Student: How can a binder suit a site that mixes acidic, basic and greasy side chains? The target is an exonuclease domain-containing protein from Alphaproteobacteria.

Target: MNQRMWAVDVEGNGGSPPEIVELAIVEMSGLALTGRHRHWRFRPKGGITPMVSRIHGIWERDVADAPEIEDVADDVLEWLEDAPIVGHNVRVELETIGRAIPDWTPVAAYDTLRVTRRLLPGEAKHGLEYLGTALGLADAARAATGGASHSAPYDAALSAILLDHLLSPLTEAERREVLDDADILRARQGSLL

Starting minibinder: MFPFDFDDFSDEELEELAEEILDARDRGGIEEAVRRIMKRLGFDEEDAEAFVYNFLFYAKKHF

In silico complex, binder last:
């Protein structure tokens, strides 16, 4: 599997529905990180609630001079065009990016949470931070982006590294089957309606 | 606006909420998750919507 994929992670502003405050994209070639990655912070129209600021560390003052996502949408689209996205509970990214950039037409969305539930059914938890620690992947994720732990670049890289870790032992046929099951555009279309 | 803070819940409560919200979303979308949170936590619809939307960001990292 040589296809380009985009590992993604977003942080939201606490709105209902949320606006994007931070977006990270890490390039994959097949399951391998290429070393290319991109990161944006955005100023949300609705501000940022204190509750989510305590979780992700981004306050309104930190993004006061950041662009609104609509102003840089074409740049973001260049980093999302013509390839699947990968992420942990990736419906969050699919919905928040899709609301912000309606012209985006995602090819597929592979949910690493679904992958972990399929391949690690005996694990006590399937959260990204838990599995990163339990499987010993945190150092690789930190090295891949140079980013702080629990940041969007780190989490995007960790999702990619987690996918590689879980799928690398499988045959190509098995990898395809797992990815098809993990594609929330394919598997979950009816549940959204 | 938000009557909740995730730090006000035990880890066990957050795990149970994560399972319930993800199951509800898979079965009936955001509306079903909101309905279940209204019942479980006693929130009105607006507060339950805010809870559900923002909990999903939290849950993906922790559960």

Tutor: It must balance charge pairing against the cost of displacing water. All structures and outcomes here are computed predictions, not assay results. Each trial mutates the best design so far, the parent sequence.

Student: The first trial makes F6->E, D26->E, K60->M and F63->Y. Binder F6 touches target M51 and I55, K60 pairs with target D9 and E93, and F63 makes backbone bonds. Which way does affinity shift?

Tutor: Neither way, by prediction, so the parent sequence stays. The binder repositions and E6 disengages, while M60 meets target L113 and Y63 meets target K125. New packing may offset the lost salt bridges.

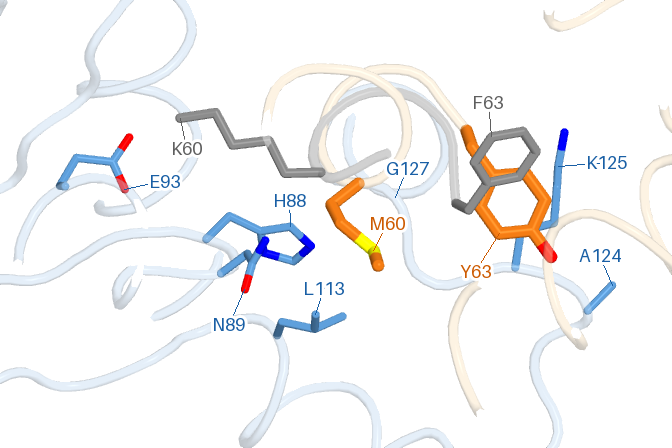
K60->M and F63->Y near target E93, L113 and K125, with old side chains gray, new ones orange and target residues blue. Only one of the repeated predictions is pictured each time, with dashes for its possible hydrogen bonds; the discussion ignores those that don't recur across predictions.

Student: Binder Y53 lies against target S16, P17 and P18, and K61 pairs with target D9, E11 and D155. Do F2->S, A50->S, Y53->L and K61->L weaken binding?

Tutor: Yes, predicted binding falls sharply, and no reliable placement emerges. Leucine cannot balance that acidic cluster, a plausible cause among four mutations.

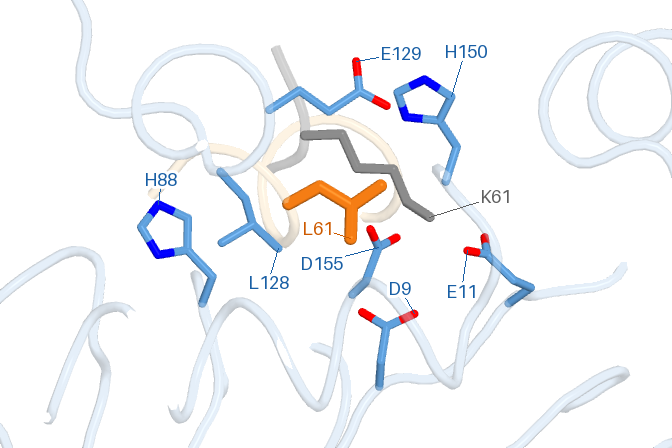
K61->L laid onto the earlier pose, near target D9, E11 and D155.

Student: Binder R25 hydrogen-bonds to target N89 and lies against target R91. Where does R25->Y land relative to the parent sequence?

Tutor: Above it in the predictions, so it is kept. Y25 rests on target R91, V92 and E95 and hydrogen-bonds to that glutamate. It probably relieves repulsion between arginines while adding ring packing.

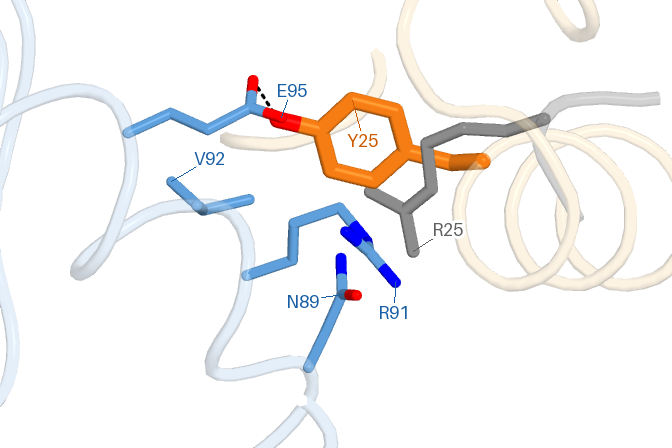
R25->Y near target N89, R91, V92 and E95.

Student: Binder L22 touches target N89 and L113, while D47 has no lasting contact. Do L22->I and D47->L improve or spoil binding?

Tutor: They improve predicted binding, and both carry forward. I22 only grazes the target and L47 stays clear, but binder K60 gains contact with target V92, so the benefit may be indirect.

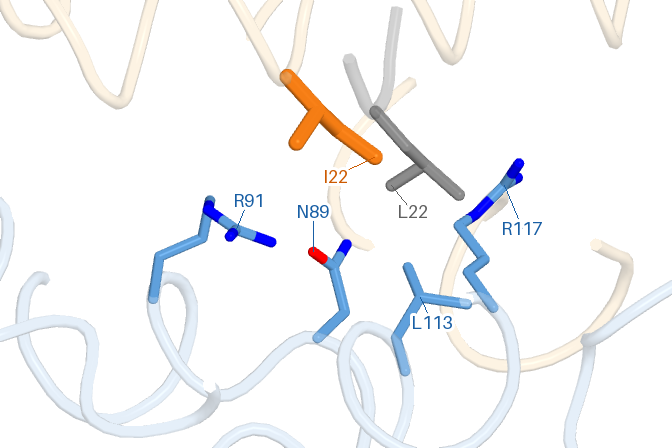
L22->I near target N89, R91 and L113.

Student: Binder D26 pairs with target R91 and R114, and E49 hydrogen-bonds to target S16. Does a variant with D26->E, V34->T, E49->R and V52->A outperform the parent sequence?

Tutor: Yes, as modelled, and all four are kept. The longer E26 retains target R114 and forms a backbone hydrogen bond with target R91. The others make little or no contact, although binder F4 and F6 settle onto target M51. No single mutation can be credited.

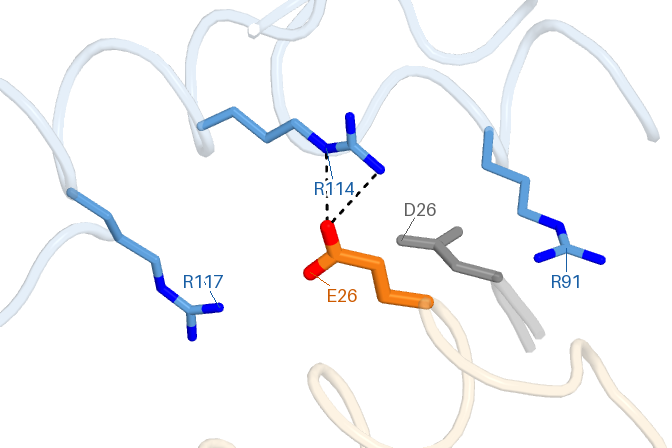
D26->E near target R91, R114 and R117.

Student: Binder F6 touches target M51 and I55, while Y25 and E26 hold the contacts just described. How do F6->L, Y25->D, E26->Y and G28->Q alter recognition?

Tutor: Predicted recognition worsens. L6 preserves the packing, but D25 merely brushes target N89 and R91, and Y26 leans on target R114 without a salt bridge. Losing the ring at 25 and the charge at 26 probably hurts.

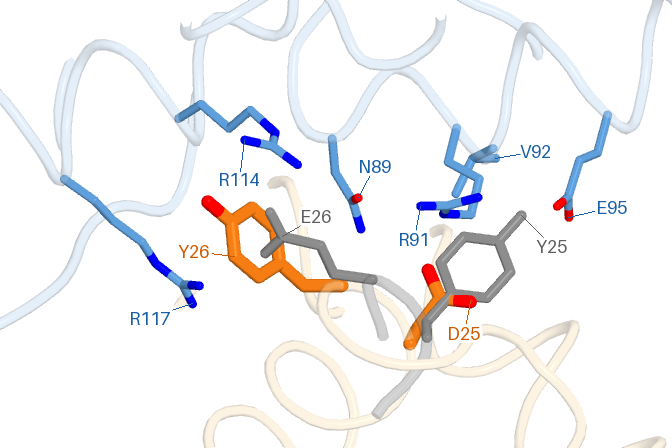
Y25->D and E26->Y near target R91, E95 and R114.

Student: Consider M1->E, E20->L, R35->K and F43->Y. Of these, only M1 touches the target, at T49 and P50. Which way does affinity move?

Tutor: Downward, by prediction. E1 lets go, and binder Y25 loses some of its hold on target R91 and V92. The contacts do not identify the responsible mutation.

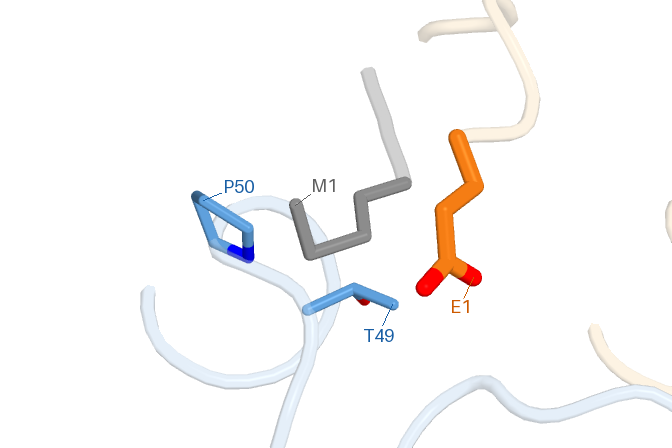
M1->E near target T49 and P50.

Student: Binder F4 and F6 cover target M51, I22 grazes target L113, and Y53 lies along target S16 to P18. Do F4->Y, F6->R, I22->Q and Y53->E weaken binding?

Tutor: Yes, the predicted loss is large. Y4 and R6 still reach target M51, but R6 gives up target I55. E53 hydrogen-bonds to target S16 and leaves target P17. Placing charges against these largely nonpolar patches may be costly, though no mutation is isolated.

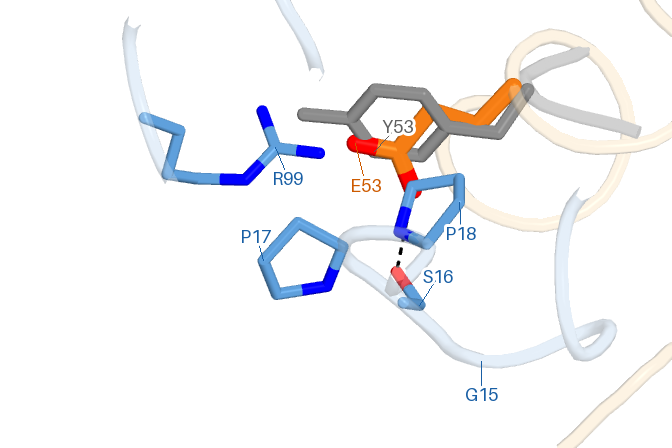
Y53->E near target S16, P17 and P18.

Student: Binder E20 has no lasting target partner. Where does E20->L alone land relative to the parent sequence?

Tutor: Below it in predicted binding, which could explain the earlier loss involving this mutation. L20 has no partner either, yet binder Y25 loosens again. The effect looks indirect, and the glutamate may help position its helix.

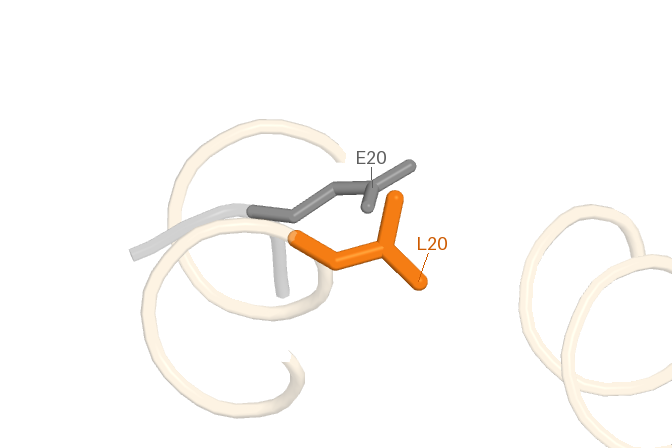
E20->L, with no target residue near enough to draw.

Student: Next come F4->L, Y25->F, E26->K and K60->Y. The old residues respectively contact target M51, E95, R114, and the D9 and E93 pair. Does this improve or spoil binding?

Tutor: It badly spoils predicted binding. The binder shifts, L4 and F25 disengage, and K26 loses target R114, which would be expected to repel it. Y60 hydrogen-bonds to target R117 instead of pairing with the acids. Several anchors go together, so the value of the Y25 hydroxyl remains unclear.

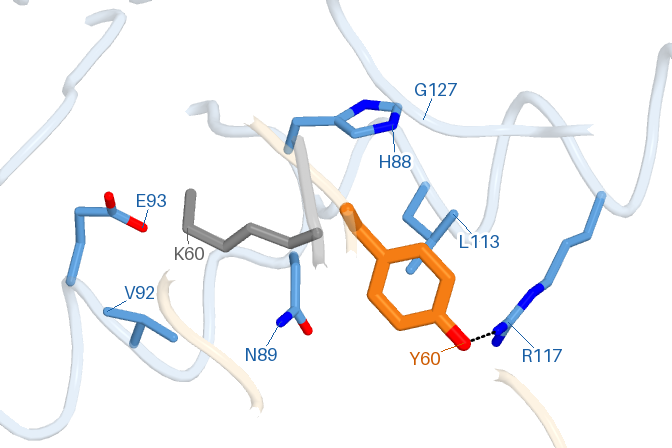
K60->Y near target N89, E93, L113 and R117.

Student: Binder I22, G29, A50 and L56 only skim the target. Does a variant with I22->L, G29->F, A50->N and L56->V outperform the parent sequence?

Tutor: No, it is predicted to underperform, although N50 hydrogen-bonds to target G14 and S16 and V56 meets target V92. Binder Y25 loses packing against target E95, but the contacts explain little. Replacing a loop glycine and putting poor helix formers at 50 and 56 may strain the fold.

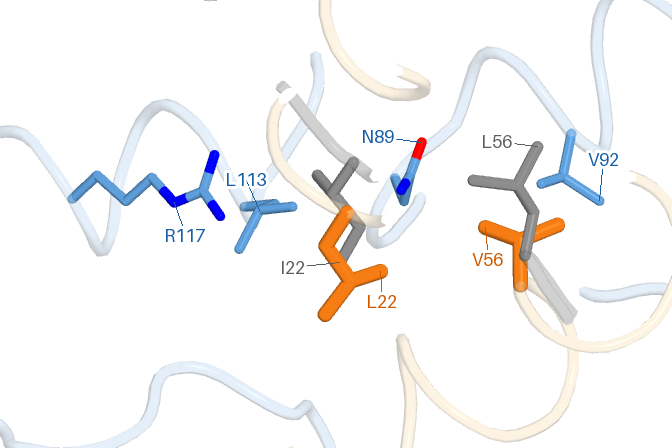
I22->L and L56->V near target N89, V92, L113 and R117.

Student: Neither E19 nor R35 of the binder holds onto the target. How do E19->D and R35->K alter recognition?

Tutor: Predicted recognition is about unchanged, and neither is kept. D19 just brushes target R117 and K35 stays clear, as suits conservative changes outside the main interface.

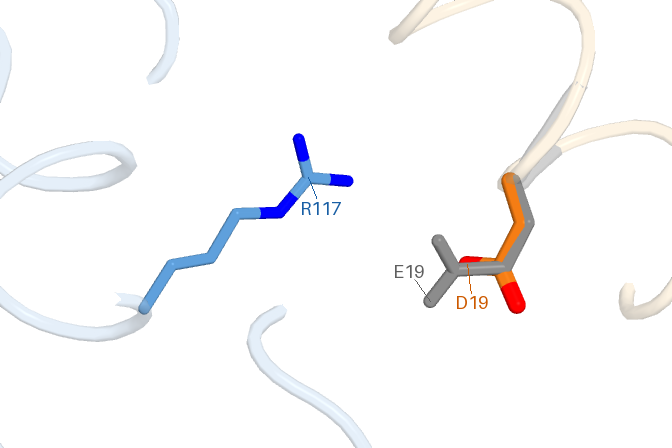
E19->D near target R117.

Student: Take M1->E, E15->S, H62->Y and F63->Y. Binder M1 touches target T49 and P50, E15 and H62 graze target K125, and F63 rests against it. Which way does affinity go?

Tutor: Upward, by prediction, and all four carry forward. Y62 lies against target H150 and hydrogen-bonds to it, Y63 stays on target K125, and binder D11 gains a salt bridge to that lysine. E1 and S15 make only light contact. The longer reach of Y62 is a plausible cause, but it is not tested alone.

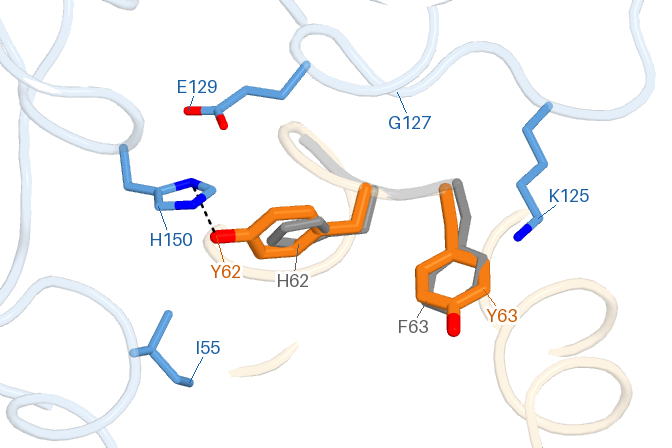
H62->Y and F63->Y near target K125, G127 and H150.

Student: Binder Y53 still covers target S16, P17 and P18. Does Y53->Q weaken binding?

Tutor: No, predicted binding looks unaffected, so the tyrosine stays. Q53 touches both prolines and hydrogen-bonds to the serine, suggesting that this patch does not require a ring.

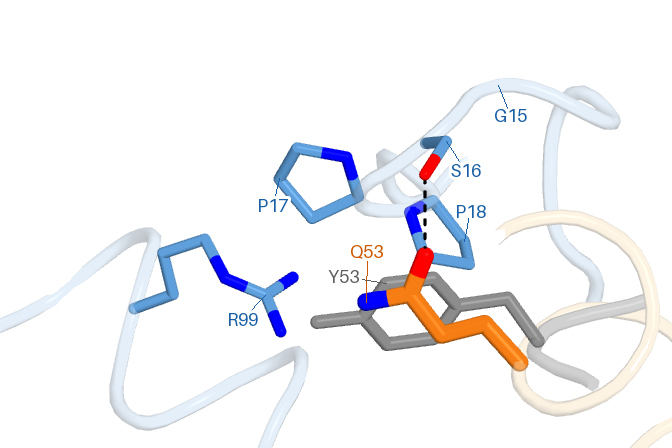
Y53->Q near target S16, P17 and P18.

Student: Binder E26 pairs with target R114, and K61 with target E11 and D155. Where do E1->Q, F2->Q, E26->F and K61->Y land relative to the parent sequence?

Tutor: Below it, as computed. F26 leans on target R114 and I184, and Y61 hydrogen-bonds to target D9 and E11, while Q1 and Q2 have no lasting partners. The neutral contacts probably fail to repay the lost salt bridges.

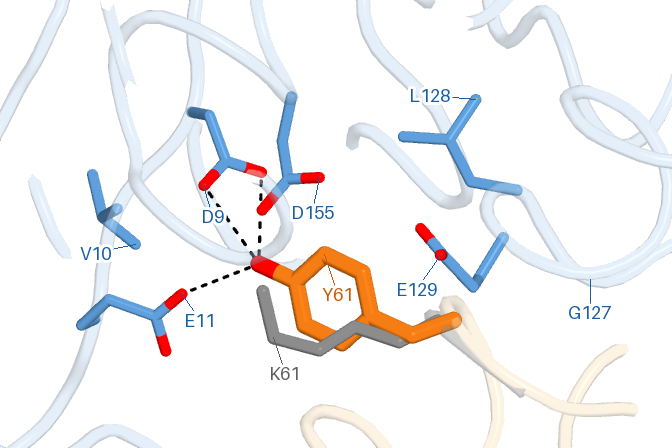
K61->Y near target D9, E11 and D155.

Student: Binder D23 forms a salt bridge with target R117. Does D23->N improve or spoil binding?

Tutor: It seems to do neither in the predictions, and is not kept. N23 hydrogen-bonds to the same arginine, so a neutral polar partner may be enough there.

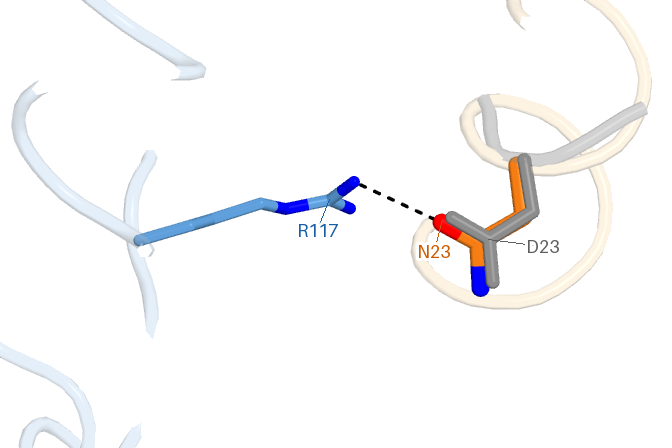
D23->N near target R117.

Student: Binder D5 pairs with target R54, R49 grazes target S16, and K60 and K61 engage the acidic cluster. Does a variant with D5->N, R49->E, K60->Y and K61->I outperform the parent sequence?

Tutor: No, it is predicted to fall far short. N5 loses the salt bridge, Y60 rests on target H88, and I61 disengages. Leaving the acids without either lysine is the likeliest cause.

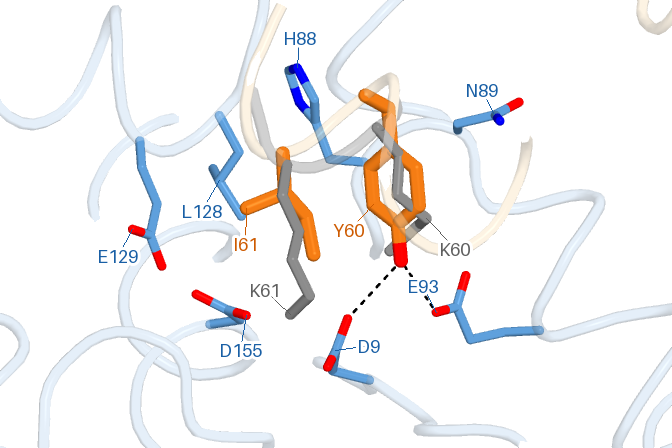
K60->Y and K61->I near target D9, H88, E93 and D155.

Student: Which design is best overall?

Tutor: The one that takes in M1->E, E15->S, H62->Y and F63->Y on top of L22->I, R25->Y, D26->E, V34->T, D47->L, E49->R and V52->A. Its predicted binding is far better than that of the starting design.

Final minibinder: EFPFDFDDFSDEELSELAEEIIDAYERGGIEEATRRIMKRLGFDEELARAFAYNFLFYAKKYY

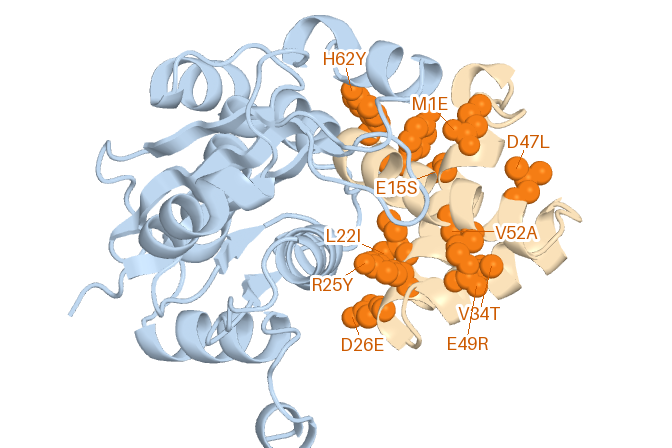
The final complex, with the target pale blue, the binder pale orange and side chains that differ from the start as orange spheres.

Student: What does this target want from a binder?

Tutor: The predictions favor lysines at binder positions 60 and 61 facing target D9, E93, E11 and D155, beside binder F57, which sits against target V10 and V92 and is never varied. They favor tyrosine over arginine at 25, the only gain traced to a single mutation, and an acid at 26 facing target R114. The best design also places F4 and F6 on target M51 and Y62 on target H150, though that evidence comes from grouped mutations. Binder position 53 tolerates glutamine, and 23 tolerates asparagine.

The predictions disfavor leucine at 20, even though it has no target partner, and combinations that remove K61, Y25 or the acid at 26. Added contacts alone do not guarantee better predicted binding.